# Substitutions in a nanobody against a DUF1214 domain-containing protein

Target, a DUF1214 domain-containing protein from Pseudomonadota: MGALGGEELRPHLASITSRASIHSPEGHRHPLRRGRHPHAGEYKLKVNDVPVGGFWSISVYNADGYFEPNDLNAYSLNNVTAKKDKDCSIEVQFGGCTENSVNCLPIVQGWNYMVRLYRPHKETLDGAWKFPAAMLAK

Starting nanobody, numbered sequentially along its chain: EVQLVESGGGLVQPGGSLRLSCAASGYTFGILYMGWYRQAPGKGREFVAAIFNNIILGYADSVKGRFTISRDNSKNTVYLQMNSLRAEDTAVYYCAAEDHSRIGADYWGQGTQVTVSS

Computed backbone of the complex, before any changes:
């Protein structure tokens, strides 16, 4: 299966996961002009009660759909290894990562992320439940 | 290009055991997700077991307690230990992997036949 770009295109579910989708940060669904870009900031999402029978993961990609090497060697996280808050929610930060950051994935210009759901429940498939979007925090 | 090489299939009596292996090569960042699927004649391909790095993701209900997935990260090889085999386990078993470093990079082995004689 080939890579798909953009928020309006869904990866073909011939993947070995039950469902995967590509997400772009709000306001960055289309290529931006060079120069100062909000996507160079910090973005966050917070999620709980993801309706899956298996697990879920988030991976960050460059504009071409590949991992971009970084000094933290940080590209993905999942609900098994991520640090949970007291209410069992997981907050994920995109960008502005340091060695001491928790649940933080470095980003580059043109970035996007993919959420993979393993054994998703029907409400993810019919749209009654949606994985939260990453939103600019700084 | 990622390549998956399966081995260990064969003919076995009911109640017997087999151990399947699947070695991955040709990757840049390592392979995080590996799993086993199977396809019996006339049926669709079905999930058997999967592992993400060293975390077992789960098993199909039909194989729980009888099959065990494991992984040797030094060889980037996943195993499926199949015990107490039954006729309904007869199928072509496929190794699958996702190269998470690239969007849409899913790979399948060519499959290995497991036949449980009745």
């Amino acid at each position: 299966m080939g890579a798909l770009g953009g928020e309006e295109l869904r990866p073909h579910l011939a993947s070995i996961t039950s469902r995967a989708s590509i997400h772009s940060p709000e306001g960055h669904r289309h290529p931006l002009r060079r120069g100062r870009h909000p996507h160079a900031g910090e973005y966050k999402l917070k999620v709980n009660d993801v309706p899956v029978g298996g697990f879920w993961s988030i991976s960050v990609y460059n504009a071409d759909g590949y991992f971009e090497p970084n000094d933290l060697n940080a590209y993905s996280l999942n609900n098994v290894t991520a640090k949970k808050d007291k209410d069992c929610s997981i907050e994920v930060q995109f960008g502005g990562c340091t060695e001491n950051s928790v649940n933080c994935l470095p980003i580059v210009q043109g970035w996007n992320y993919m959420v993979r759901l393993y054994r998703p429940h029907k409400e993810t498939l019919d749209g009654a439940w949606k994985f939260p979007a990453a939103m600019l925090a700084k | 290009e990622v390549q998956l090489v399966e081995s260990g299939g064969g003919l076995v009596q009911p109640g017997g055991s087999l151990r399947l292996s699947c070695a991955a090569s040709g990757y840049t960042f390592g392979i995080l997700y590996m799993g086993w699927y199977r396809q019996a004649p006339g049926k669709g391909r079905e999930f058997v077991a999967a592992i993400f790095n060293n975390i077992i993701l789960g098993y199909a209900d039909s194989v729980k307690g009888r099959f065990t997935i494991s992984r040797d990260n030094s060889k980037n090889t996943v195993y499926l230990q199949m015990n107490s085999l039954r006729a309904e386990d007869t199928a072509v078993y496929y190794c699958a992997a996702e190269d998470h470093s690239r969007i849409g990079a899913d790979y399948w082995g060519q499959g290995t036949q497991v036949t449980v004689s009745s």

All structures and binding outcomes here are computational estimates, and none has been measured.

## Step 1: E98D

Bearing the E98D substitution, the binder is predicted to bind the target less strongly. In CDR3, E98 forms a salt bridge with target R116 and a hydrogen bond to target Y118. Aspartate keeps the hydrogen bond but loses the bridge, and the pose shifts, with binder R102 gaining a backbone hydrogen bond to R116. The charge is unchanged, so shorter reach is the likely problem. The starting design remains the incumbent, the best so far.

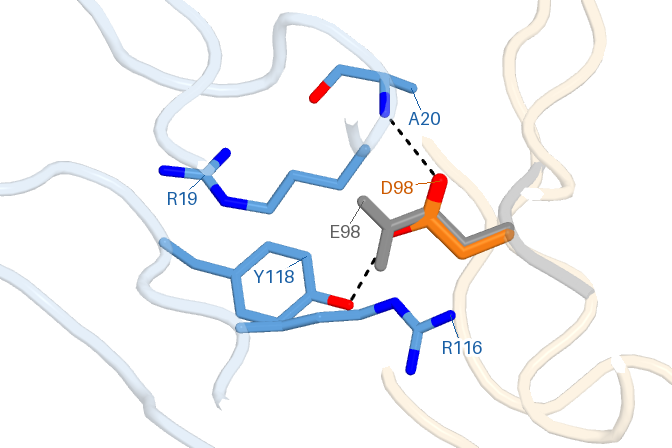
E98D near target R116 and Y118, with the old binder laid onto the new pose, the old side chain gray, the new one orange and target residues blue. In every panel, a dashed line is a polar contact in that particular model; the text counts only contacts that most of the models share.

## Step 2: D106Q

D106Q likely leaves complex formation about the same. In CDR3, D106 only grazes target A14 and I16, whereas the longer, neutral glutamine rests against target L13. This helix contact brings no clear benefit, and D106 stays.

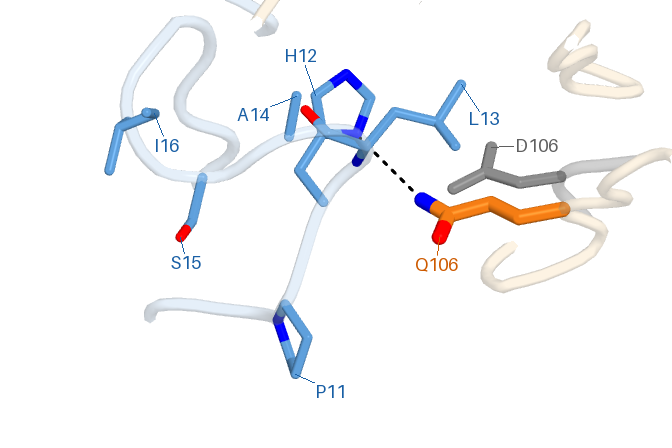
D106Q beside target L13, A14 and I16.

## Step 3: L32Q

L32Q is predicted to be affinity-enhancing. Neither leucine nor the more polar glutamine makes a lasting target contact from this CDR1 position. Elsewhere, binder E98 settles against target Y118 and loses its salt bridge with target R116. The effect may be indirect, as the contacts do not readily explain it. The L32Q variant becomes the incumbent.

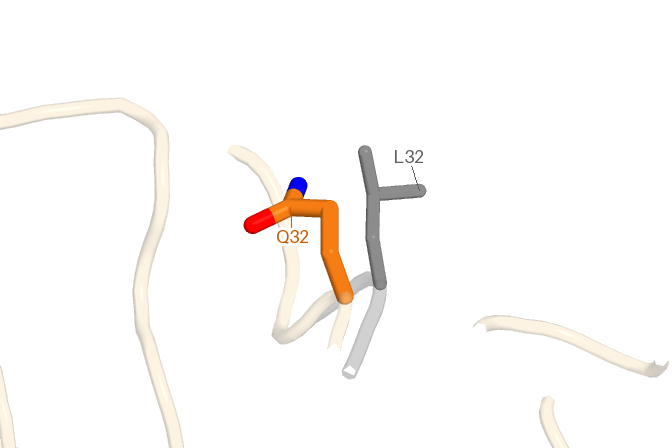
L32Q, with no target residue close enough to be drawn.

## Step 4: S101R

The S101R variant's engagement with the target is predicted to fade sharply. In CDR3, serine and arginine both lie against target F67 and share a backbone-to-backbone hydrogen bond with it. Elsewhere, binder Y33 and A50 replace binder F52 against target F55, and binder E98 regains its bridge to target R116. A bulky residue may be hard to accommodate here, though the local contacts do not show why. S101 stays.

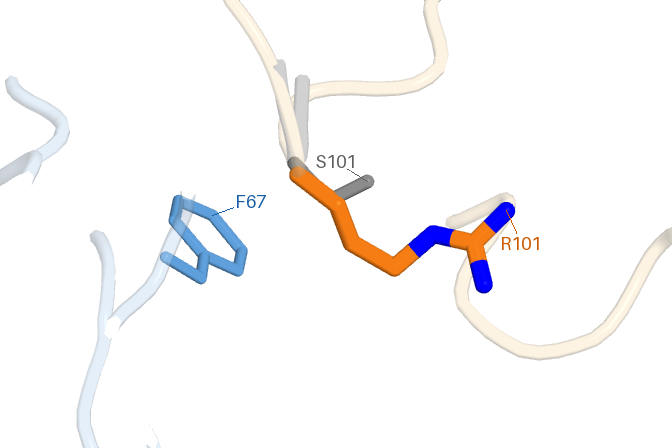
S101R beside target F67.

## Step 5: F52N

With F52N, the binder is expected to hold the target less tightly. In CDR2, F52 leans on target F55, a strand residue. Asparagine still touches F55, but the pose shifts. A small polar amide is probably a poorer partner for this aromatic surface than another ring, and the substitution is dropped.

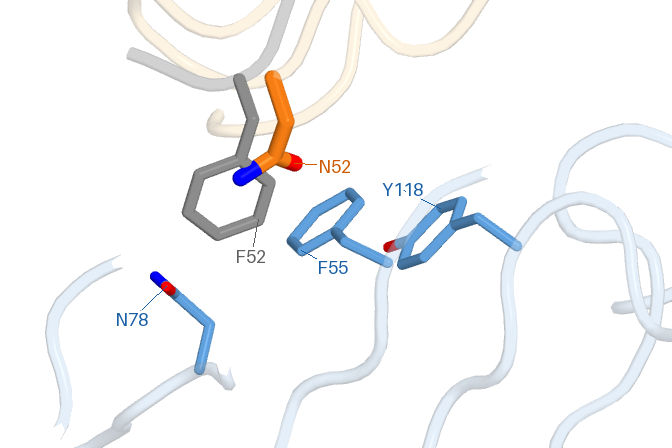
F52N among target F55, N78 and Y118.

## Step 6: G58F

G58F is predicted to favor complex formation. Glycine at this CDR2 position has no persistent target contact, while phenylalanine reaches target F55 and Y118. Nearby, binder I56 gains contact with target F55 and V80 as binder L57 leaves F55. The added ring plausibly covers aromatic surface that glycine cannot. G58F joins L32Q in the incumbent.

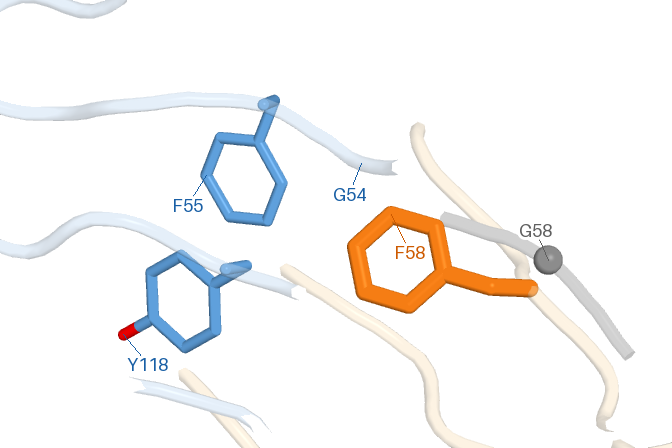
G58F beside target G54, F55 and Y118.

## Step 7: H100E

The computed effect of H100E is affinity-reducing. In CDR3, H100 lies against target R116, hydrogen-bonds to target Y118 and makes a backbone hydrogen bond to target Y61. Of these, glutamate keeps only the backbone bond, and it now touches target F67. Binder E98 recovers its R116 bridge but stops packing against Y118, and binder Y37 loses its packing against target I16.

An acid near an arginine looks attractive, yet the histidine ring seems to suit R116 and Y118 better. H100 stays.

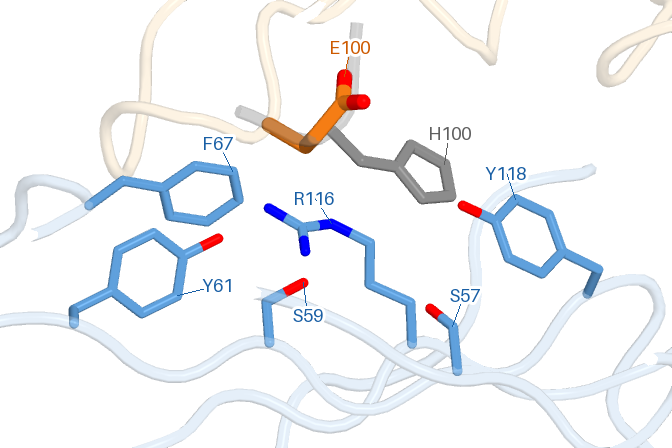
H100E among target Y61, F67, R116 and Y118.

## Step 8: Y33H

In the model, the Y33H variant's engagement with the target weakens. Either ring at this CDR1 position meets target Y118, but with histidine, binder F58 loses its own contact with Y118. The larger tyrosine may help organize this aromatic cluster, and the incumbent keeps it.

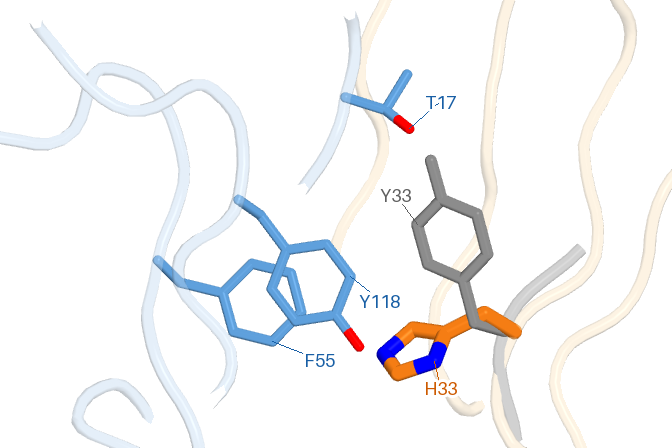
Y33H near target T17, F55 and Y118.

## Step 9: F52Y

Bearing F52Y, the binder is predicted to bind the target more strongly. Tyrosine preserves the CDR2 ring against target F55 and adds a hydroxyl, though no new hydrogen bond appears. Binder L57 and I55 take over from binder I56 at target F55 and V80, respectively, and binder F29 gains contact with target P69. The benefit may come from keeping the ring while its neighbors resettle. The incumbent now carries L32Q, G58F and F52Y.

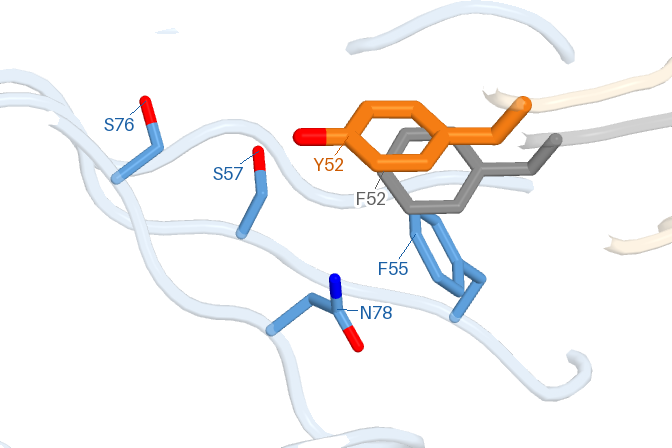
F52Y among target F55, S57, S76 and N78.

## Step 10: S101F

S101F is predicted to strongly disfavor complex formation. Phenylalanine retains serine's packing and backbone hydrogen bond with target F67, while binder F29 loses target P69. That modest change hardly explains so large a setback. Since arginine and phenylalanine differ in chemistry yet both fare badly, size is the likeliest shared cause. S101 stays.

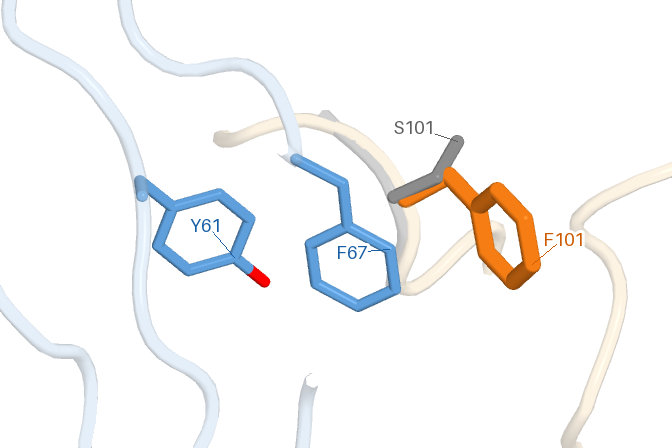
S101F beside target Y61 and F67.

## Step 11: I103P

I103P is modelled as roughly affinity-neutral. In CDR3, I103 nestles among target I22, Y61, G65 and M114, with a backbone-to-backbone hydrogen bond to G65. Proline, which has no backbone NH, loses that bond and touches only target G65 and Y66. Binder E98 and H100 also lose their hydrogen bonds to target Y118. The contacts do not explain why these losses are tolerated. With no clear gain, the incumbent keeps I103.

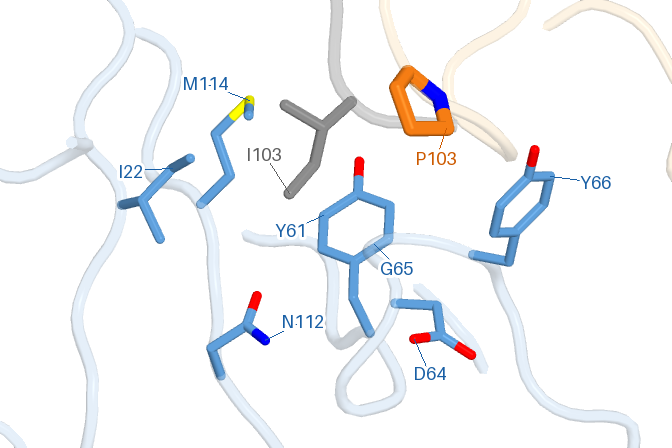
I103P among target I22, Y61, G65, Y66 and M114.

## Step 12: I103R

The I103R variant's engagement with the target is expected to fade. Arginine keeps isoleucine's contacts and also reaches target N112, forming a hydrogen bond. Placing a charge beside nonpolar target I22 and M114 may cost more than that bond returns, a penalty uncharged proline would avoid. I103 stays.

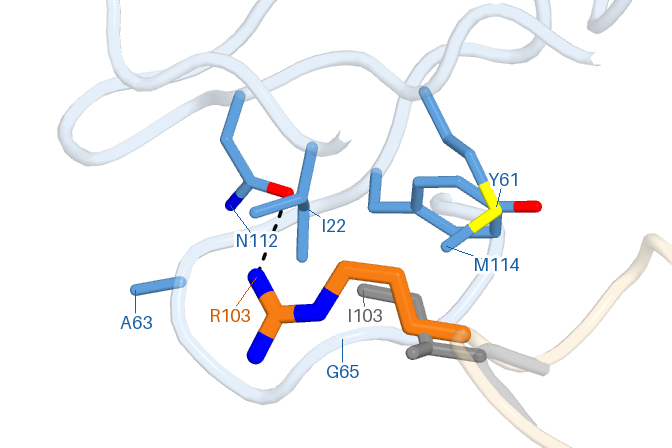
I103R among target I22, Y61, N112 and M114.

## Step 13: R102S

With R102S, the binder's predicted binding strength is essentially unchanged. Arginine and serine both rest against target Y66 from this CDR3 position, suggesting that neither length nor positive charge is essential here. The incumbent retains R102.

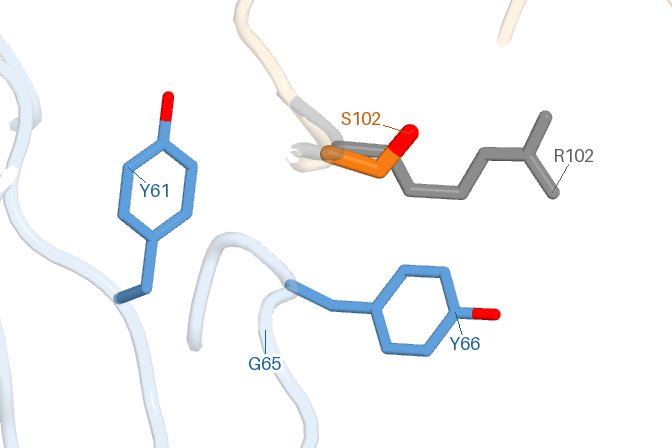
R102S beside target Y61, G65 and Y66.

## Step 14: D106E

D106E is expected to disfavor complex formation. In the present incumbent, D106 forms a salt bridge with target R10. Glutamate keeps it and adds packing against target R10 and L13, but binder F29 loses target P69. The longer acid may nudge the binder at the expense of its fit elsewhere, although the contacts leave the cause uncertain. D106 stays.

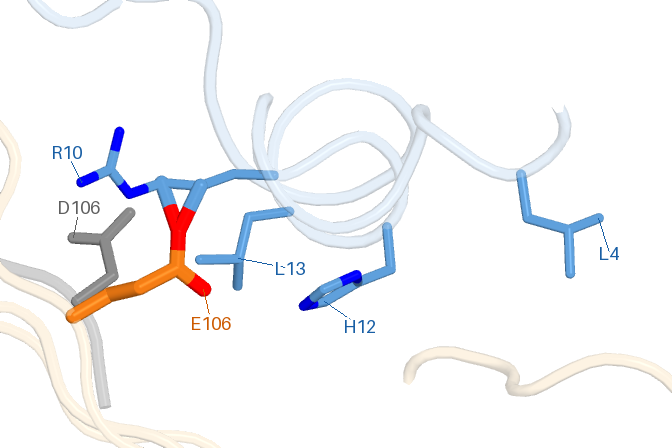
D106E near target R10, H12 and L13.

## Step 15: I55L

The prediction marks I55L as affinity-reducing. In CDR2, I55 sits against target V80, whereas leucine merely brushes target T81. The pose shifts: binder W108 gains contact with target R10, but binder F29 leaves target F67, P69 and Y75. These side chains are isomers, so the position of the branch seems to matter. I55 stays.

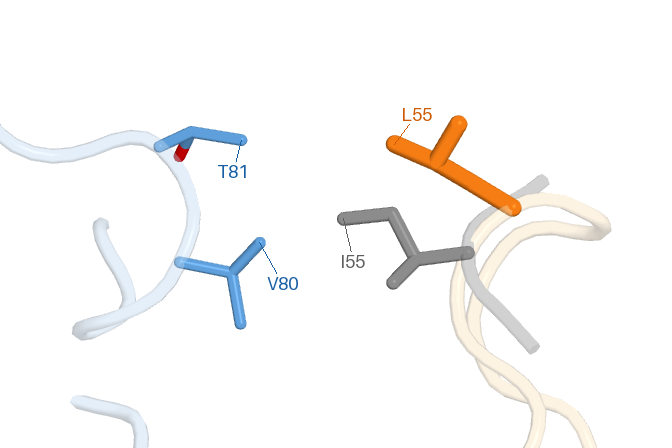
I55L beside target V80 and T81.

## Step 16: E98K

The E98K variant's predicted engagement with the target falls steeply. The incumbent's E98 lies against target Y118 and hydrogen-bonds to it. With lysine, the complex cannot be placed reliably, so its contacts are unknown. Repulsion from target R116 is a plausible cause, and the earlier aspartate result suggests that length matters as well as charge. E98 stays.

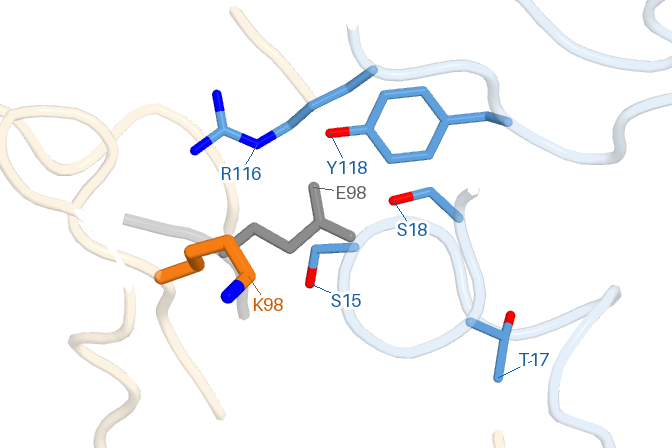
E98K near target S18, R116 and Y118.

## Step 17: Y52A

Bearing Y52A, the binder is predicted to bind less strongly. Alanine still touches target F55, but the pose shifts. Binder I56 moves onto target F55 and V80, while binder F29 loses target F67, P69 and Y75. As with asparagine, removing the ring appears to change how the whole binder sits. Y52 stays.

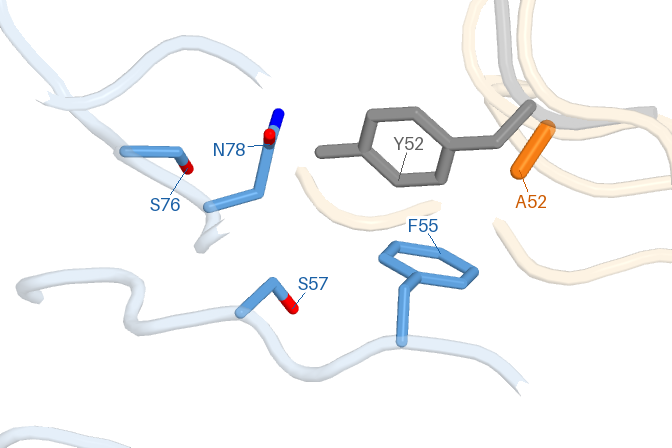
Y52A among target F55, S57, S76 and N78.

## The resulting design

The best design carries L32Q, F52Y and G58F. It is predicted to bind far better than the starting nanobody, and its interface is modelled with confidence.

Final sequence: EVQLVESGGGLVQPGGSLRLSCAASGYTFGIQYMGWYRQAPGKGREFVAAIYNNIILFYADSVKGRFTISRDNSKNTVYLQMNSLRAEDTAVYYCAAEDHSRIGADYWGQGTQVTVSS

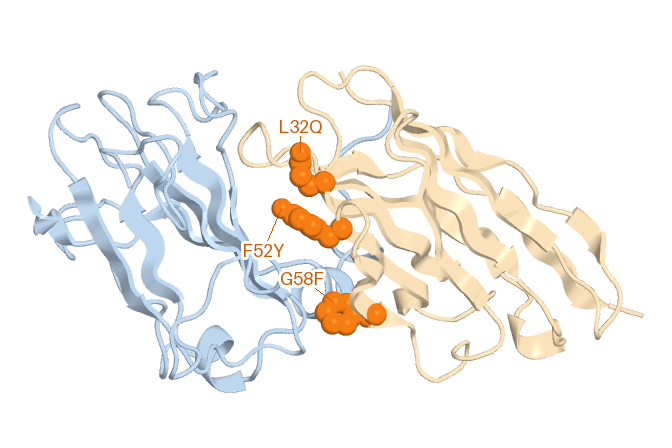
The whole final complex, with the target pale blue, the binder pale orange and the side chains that differ from the start as orange spheres.

## What this target wants from a binder

The predictions favor aromatic side chains around target F55 and Y118. Binder position 52 does best with a ring, tyrosine ahead of phenylalanine, and position 33 prefers tyrosine to histidine. Binder F58 extends this cluster, meeting target G53, Y118 and R119 in the final model. Isoleucine at binder position 55 suits target V80, while binder F29 covers target F67, P69 and Y75, contacts that several poorer variants partly or wholly lose. Glutamine is favored over leucine at binder position 32, despite having no lasting target contact.

In CDR3, the predictions favor E98 and H100 hydrogen-bonding to target Y118, a small serine at 101 against target F67, and an uncharged residue at 103, where isoleucine meets target I22, Y61 and M114. Binder D106 pairs with target R10 and is preferred to glutamate, while binder position 102 tolerates serine.

The changes to avoid in the binder are bulk at 101, lysine or aspartate at 98, glutamate at 100, arginine at 103 and loss of the ring at 52. Even conservative substitutions such as I55L can lower predicted affinity, and an added contact is no guarantee of a gain, so each substitution is best judged across the whole interface.